# A minibinder for a bacterial Pleckstrin homology domain

The target is a bacterial Pleckstrin homology domain-containing protein from Planococcaceae.

Target sequence: MDHLKLLSSITYIDTERSIEAGEMKVVETERNIDLYKDTLITPGTQFHVENVWDISYKSFSSEARLLYLHTHRGVLTYMIYTDPDKFVKTFKKLKNENY

Starting binder sequence: MSAVKKLYKEIESVMKALSKKNSKELMKIFIKNLKKAKTGKKFVDNAFKAIDKFVKKTKSKEDKKLFLSIQFLLGKYEEEISKDFKKFKKLFNQ

Computed backbone of the complex, before any changes:
């Protein structure tokens, strides 16, 4: 890990809905988005930081916010319960210093 | 299938999983806000606030997850709702 240092991480809630025996089940799983100097890692994919153009957020309820990753492949949207300010500020500082 | 039609079906599926009382009340609020709103963005903003009242009041952890799911879907697809707002409104009037 000498060349890969975690700069910031944010936890999001991945919600999966399914129908089992005629009833809807809602499963919530905590997952992370991890920011490194050159890479942003999500479950299932990773991005070179150059290809993440912006990260923003919007409050939508008293409990939760939307986090948006604006990438070369489009906008990815996540539900978060925590304050994203540190994660977003860390990303923007990184972009200003390196890209 | 268009993005707003897929969204409508997803919202309908989640609403059916709510208790009968909550499903009925939430649908009334949706239709009221759809009729009032001049833009998709205004509808989504108003819907966030209306659904948040259910989130704050519900004692059911399952219904709370479903309310939050609806809010998330509206926020995720706000731009599609705005682009195709007339079609979105029509889907709820079928």

However plausible they look, all structures and binding effects here are computed predictions, not measurements.

## Helix 1 and the binder's N-terminus

Problem: Does the binder's p.Glu10Trp variant still hold onto the target as well as the starting design?

Solution: No, it is predicted to hold on far less well. Glu10, in helix 1, forms a salt bridge with target Arg17; with tryptophan, the binder cannot be placed reliably. Lost charge, added bulk or both may be responsible. The starting design remains the current lead.

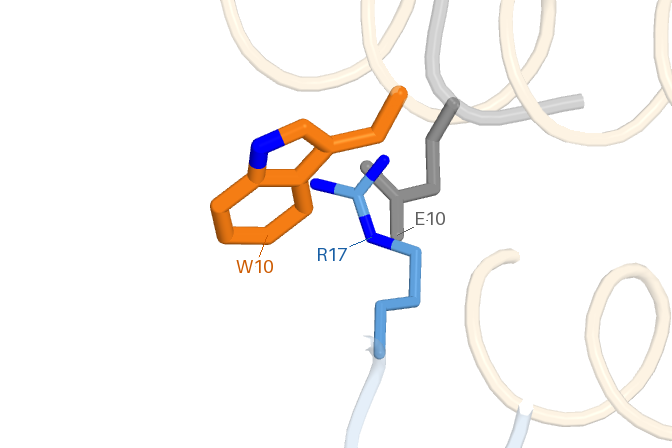
Close-up of p.Glu10Trp with target Arg17, showing the old side chain in gray, the new one in orange and the target in blue. Only one of the repeated predictions is pictured each time, with dashes for its possible hydrogen bonds; only those that persist from model to model count as bonds in the text.

Problem: Is p.Met1Pro likely to strengthen binding?

Solution: No, it is predicted to be about neutral and is not kept. Neither residue at the binder's N-terminus touches the target steadily. Contacts shift elsewhere, including loss of a hydrogen bond from binder Asp52 to target Ser62, with little net effect.

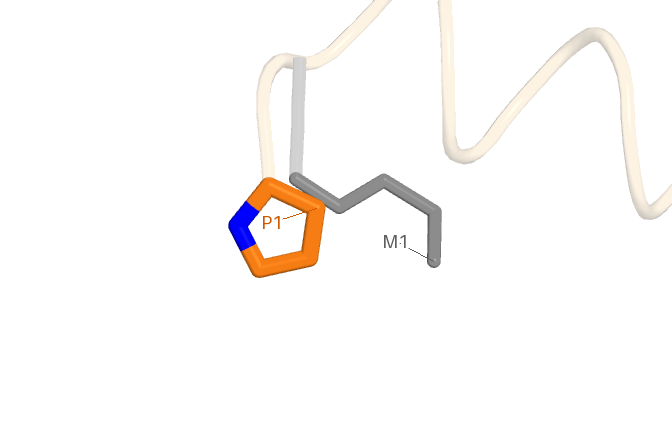
Close-up of p.Met1Pro, with no target residue near enough to draw.

## Charged and aromatic contacts across the helices

Problem: Is p.Lys65Arg deleterious to binding of the target?

Solution: Yes, it is predicted to be deleterious and is dropped. Lys65, in helix 4, lies against target Val26 and Glu28. Arginine gains a salt bridge with Glu28 but leaves Val26, suggesting that the ion pair does not repay the lost nonpolar contact.

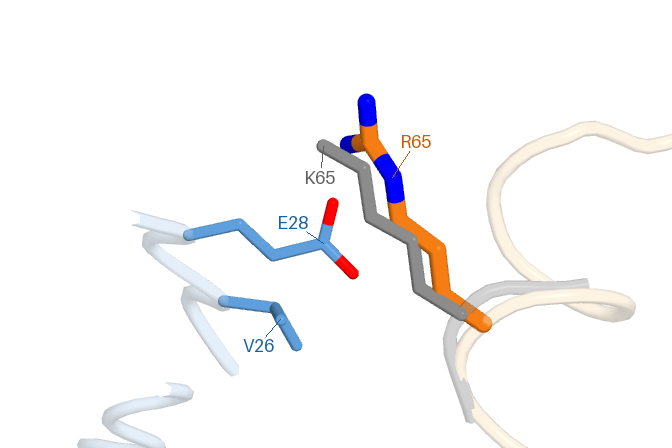
Close-up of p.Lys65Arg with target Val26 and Glu28.

Problem: Classify the effect of p.Lys5Glu/p.Glu12Lys on binding as increased, decreased or unchanged.

Solution: Predicted binding is essentially unchanged, and the current lead stays. Neither helix 1 position makes a lasting target contact before or after, which probably explains why the charge reversals are tolerated.

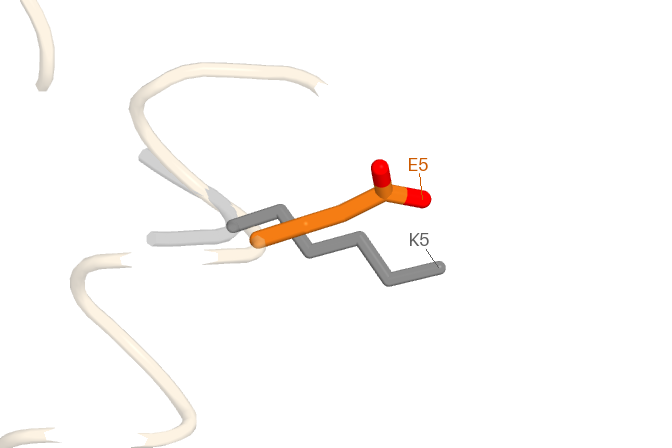
Close-up of p.Lys5Glu, with no target residue within drawing range.

Problem: Predict the outcome of p.Val55Tyr on complex formation.

Solution: It is predicted to leave complex formation largely unaffected and is not kept. Val55, in helix 3, rests against target Glu63, which the larger tyrosine only grazes. Binder Lys64 also loses its salt bridge to that glutamate, at no evident cost.

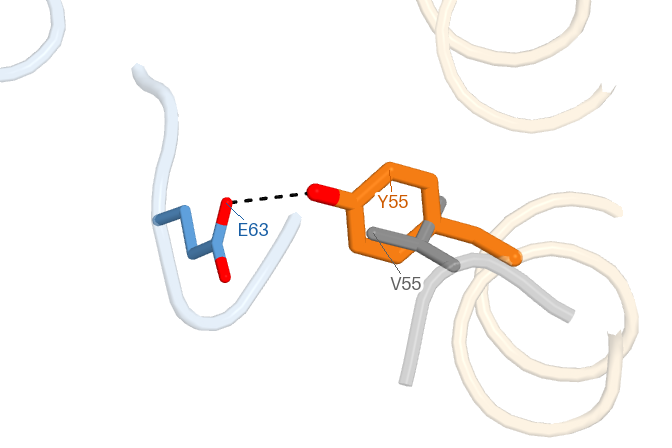
Close-up of p.Val55Tyr with target Glu63.

Problem: Is p.Phe48Asp a gain-of-affinity replacement?

Solution: No, it sharply reduces predicted affinity and is discarded. Phe48, in helix 3, meets the ring of target Phe60, whereas the aspartate variant has no dependable bound arrangement. A short, charged side chain probably suits this nonpolar neighbour poorly.

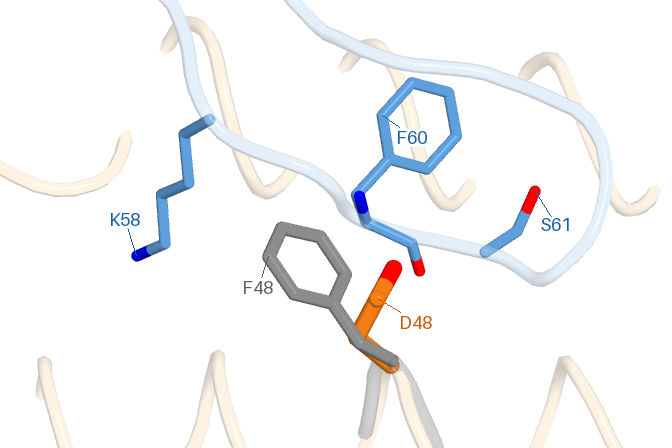
Close-up of p.Phe48Asp laid onto the earlier design's pose, with target Lys58, Phe60 and Ser61.

Problem: Does the p.Lys64His variant hold onto the target as well as the current lead?

Solution: No, its modelled hold is far weaker, so lysine stays. Lys64, in helix 4, forms a salt bridge with target Glu63, while histidine makes no stable contact. Binder Val14, Asp52 and Val55 lose contacts too. Since p.Val55Tyr loses the same bridge harmlessly, the wider loosening may matter more.

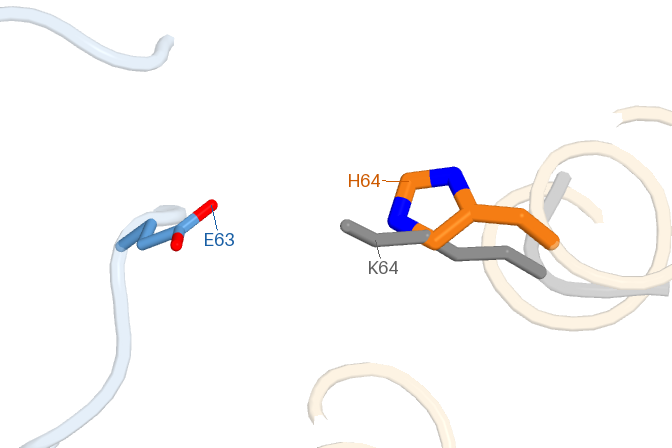
Close-up of p.Lys64His with target Glu63.

Problem: Is p.Phe48Gln/p.Phe72Leu likely to strengthen binding?

Solution: No, the pair is predicted to weaken it and is dropped. Binder Gln48 still touches target Phe60 and adds a hydrogen bond to target Lys58. In helix 4, Phe72 spans target Leu66, Thr77, Tyr78 and Met79, but leucine here reaches only Met79. That reduced packing may be the cost, although this candidate isolates neither replacement.

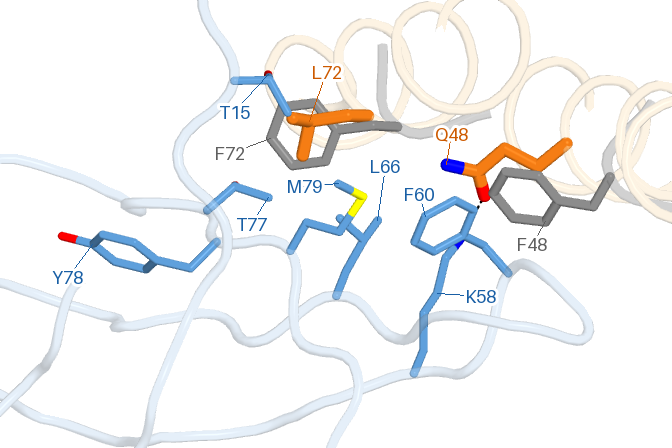
Close-up of p.Phe48Gln/p.Phe72Leu with target residues including Lys58, Phe60, Thr77 and Met79.

Problem: Is p.Glu10Gln deleterious to binding of the target?

Solution: Yes, the prediction is deleterious, and glutamate stays. Glutamine still touches target Arg17, but a hydrogen bond replaces the salt bridge, and binder Val14 loses contact with that arginine. Because glutamine and glutamate are similar in size, the negative charge appears to be what counts.

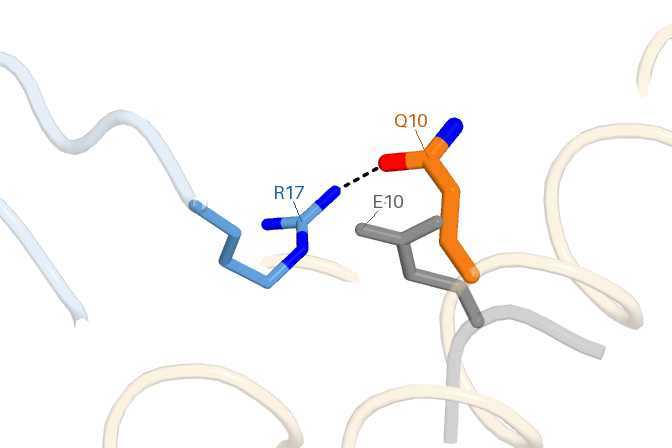
Close-up of p.Glu10Gln with target Arg17.

## The target's strands and serine loop

Problem: Predict the outcome of p.Phe48Gln/p.Ser69Tyr on complex formation.

Solution: Complex formation is predicted to be favoured, and this candidate becomes the current lead. Ser69, in helix 4, only brushes target Thr15 and Arg17, whereas tyrosine settles against target strand residues Thr15 and Val26. Binder Gln48 maintains contact with target Phe60, which binder Phe72 now also reaches. The new ring plausibly fills space that serine leaves empty, but neither replacement is tested alone.

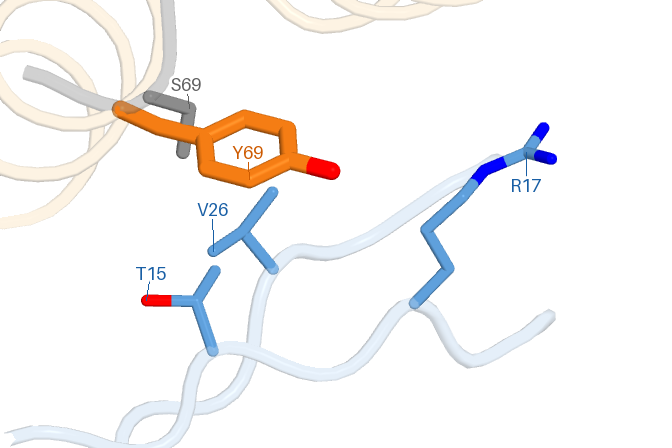
Close-up of p.Ser69Tyr with target Thr15, Arg17 and Val26.

Problem: Is p.Asp52Phe a gain-of-affinity replacement?

Solution: No, computed affinity falls steeply, so aspartate stays. Asp52, in helix 3, hydrogen-bonds to target loop residues Ser61 and Ser62. Phenylalanine leans on target Phe60, Ser61 and Ala64 but cannot make those bonds, and binder Val55 and Lys64 lose interactions with target Glu63. A bulky nonpolar ring seems ill suited to this polar loop.

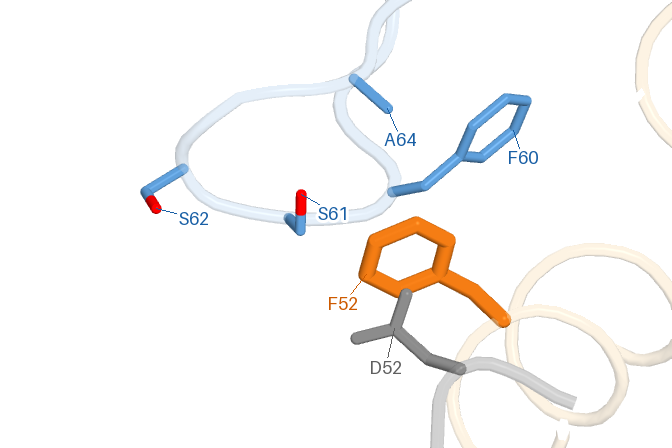
Close-up of p.Asp52Phe with target Phe60, Ser61, Ser62 and Ala64.

Problem: Does the p.Glu10Asp/p.Tyr69Phe variant hold onto the target as well as the current lead?

Solution: Yes, about as well in the prediction, though it is not adopted. Binder Asp10 preserves the salt bridge with target Arg17, and binder Phe69 stays on target Thr15 while losing Val26. This suggests that charge at position 10 and a ring at 69 matter more than exact length or a hydroxyl.

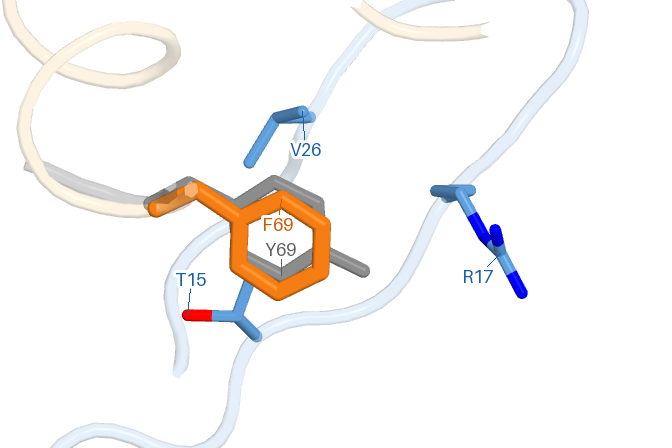
Close-up of p.Tyr69Phe with target Thr15, Arg17 and Val26.

Problem: Is p.Ala17Ile/p.Leu68Lys likely to strengthen binding?

Solution: No, the pair is expected to be roughly neutral and is not kept. Ile17 in helix 1 still meets target Met24, and Lys68 in helix 4 still meets target Tyr81. Lysine's long hydrocarbon stem may stand in for leucine.

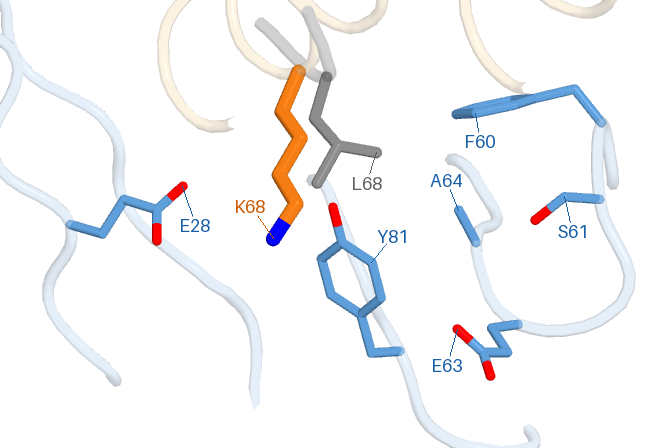
Close-up of p.Leu68Lys with target residues including Glu28, Glu63 and Tyr81.

## Helix 4 and neighbouring helix 3

Problem: Is p.Phe72Ile deleterious to binding of the target?

Solution: Yes, it is modelled as deleterious and is dropped. Binder Phe72 touches target Phe60, Leu66, Thr77, Tyr78 and Met79; isoleucine retains only Met79 and picks up target Thr15. The binder shifts, and its Asp52 loses hydrogen bonds to target Ser62. Isoleucine's branch next to the backbone may fit this site poorly.

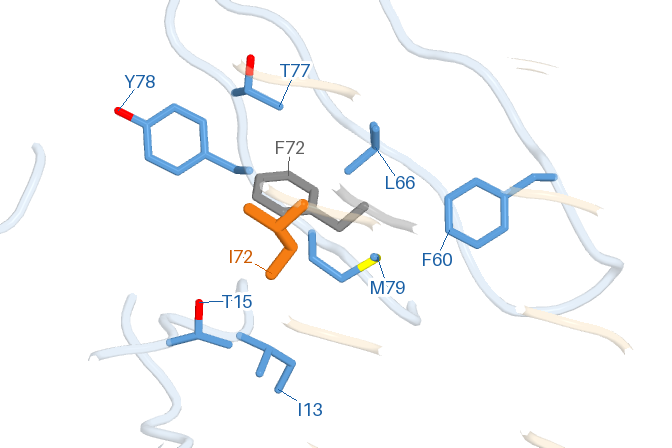
Close-up of p.Phe72Ile with target residues including Thr15, Phe60, Leu66, Thr77, Tyr78 and Met79.

Problem: Classify the effect of p.Gln71Ile on binding as increased, decreased or unchanged.

Solution: Predicted binding is increased, and Ile71 joins the current lead. Both side chains reach from helix 4 to target Phe60, but nonpolar isoleucine is probably the better partner for its ring. Nearby, binder Gln48 trades its Phe60 contact for a hydrogen bond to target Lys58, while binder Asp52 reaches Phe60 and gives up some loop contacts.

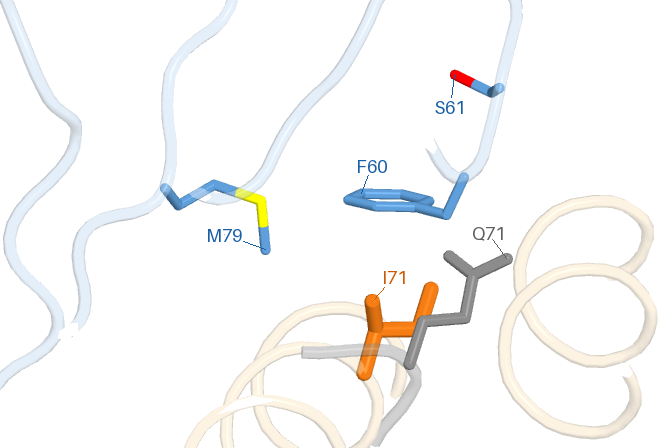
Close-up of p.Gln71Ile with target Phe60, Ser61 and Met79.

Problem: Predict the outcome of p.Glu78Trp on complex formation.

Solution: Complex formation is predicted to be much the same, so glutamate stays. Tryptophan gives up this helix 4 position's salt bridge with target Lys58 and only skims target Tyr68, which gains a hydrogen bond with the backbone of binder Gly75. The bridge appears dispensable, or its loss is offset.

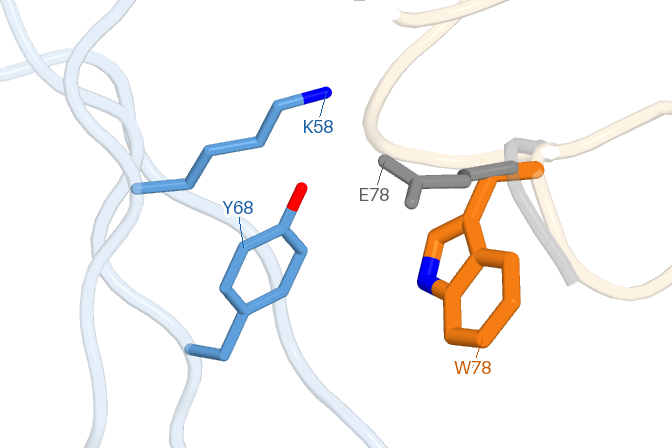
Close-up of p.Glu78Trp with target Lys58 and Tyr68.

Problem: Is p.Phe72Leu a gain-of-affinity replacement in the current lead?

Solution: Yes, predicted affinity improves, and leucine is carried forward. In this background, binder Phe72 rests only on target Thr77, whereas leucine reaches Thr77, Tyr78 and Met79. Binder Asp52 gains hydrogen bonds to target Ser61, although binder Glu78 loses its salt bridge. Leucine reaches less of this surface in p.Phe48Gln/p.Phe72Leu, which lacks Tyr69 and Ile71, so those binder neighbours probably change what fits.

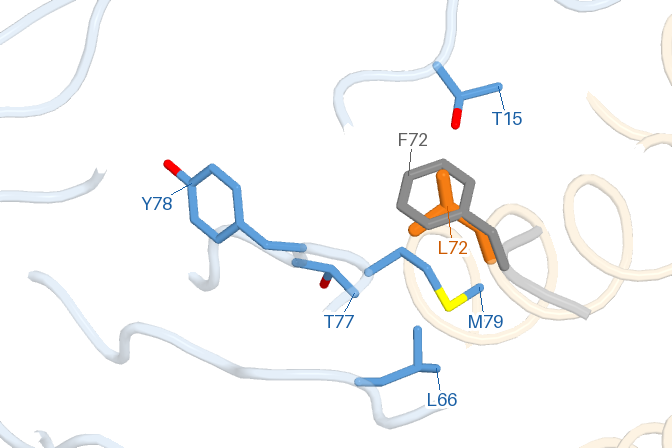
Close-up of p.Phe72Leu with target Thr15, Leu66, Thr77, Tyr78 and Met79.

Problem: Does the p.Asp52Thr/p.Lys65Arg variant hold onto the target as well as the current lead?

Solution: No, it is predicted to hold on far less well and is discarded. Binder Thr52 touches target Phe60 and Ser61 but loses aspartate's hydrogen bonds to Ser61 and Ser62, including those to their backbone. Binder Arg65, like lysine, lies against target Glu28. The lost bonds are a plausible cause, but p.Lys65Arg alone is unfavourable in the starting design and may contribute.

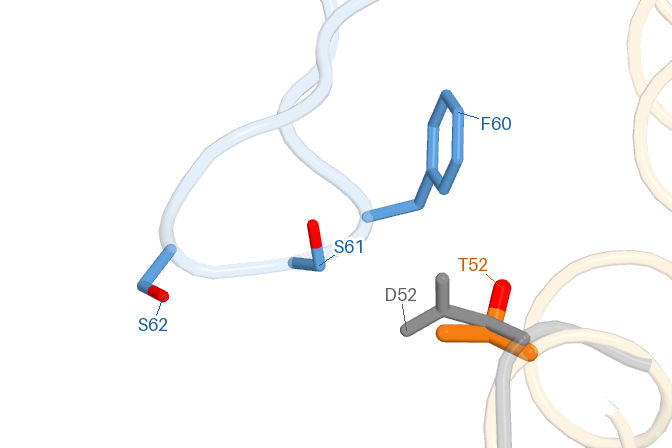
Close-up of p.Asp52Thr with target Phe60, Ser61 and Ser62.

## The whole interface

The best design overall carries p.Phe48Gln/p.Ser69Tyr/p.Gln71Ile/p.Phe72Leu. It is predicted to bind far better than the start, with a confidently modelled interface.

Final binder sequence: MSAVKKLYKEIESVMKALSKKNSKELMKIFIKNLKKAKTGKKFVDNAQKAIDKFVKKTKSKEDKKLFLYIILLLGKYEEEISKDFKKFKKLFNQ

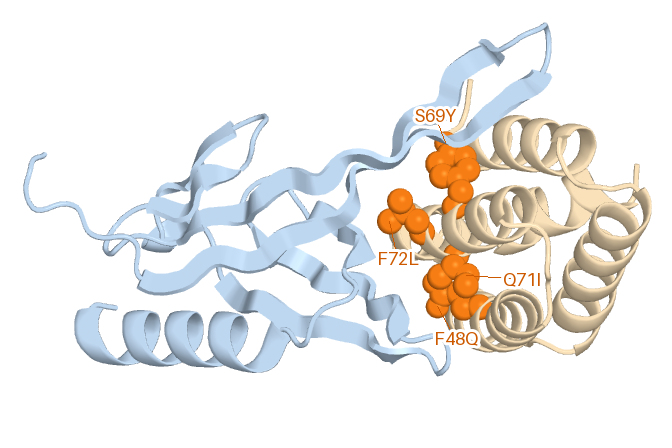
The final complex, with the target in pale blue, the binder in pale orange and side chains that differ from the start as orange spheres.

The predictions favour a binder that covers the target's strands with largely nonpolar side chains from helix 4. That means an aromatic ring at 69 (tyrosine lies over target Thr15, Met24 and Val26), isoleucine at 71 against target Phe60 and, given those neighbours, leucine at 72 against target Thr77, Tyr78 and Met79.

Around this patch, they favour an acidic residue at binder position 10 for target Arg17, aspartate at 52 for the target's Ser61–Ser62 loop, and lysine at binder positions 64 and 65. Binder position 48 accommodates phenylalanine or, alongside Tyr69, glutamine.

On the binder, the predictions argue against removing the charge at 10 and against aspartate at 48, phenylalanine and possibly threonine at 52, histidine at 64, arginine at 65 and isoleucine at 72. Extra bulk or another salt bridge does not by itself improve predicted binding, and a side chain's fit is worth retesting once its neighbours change.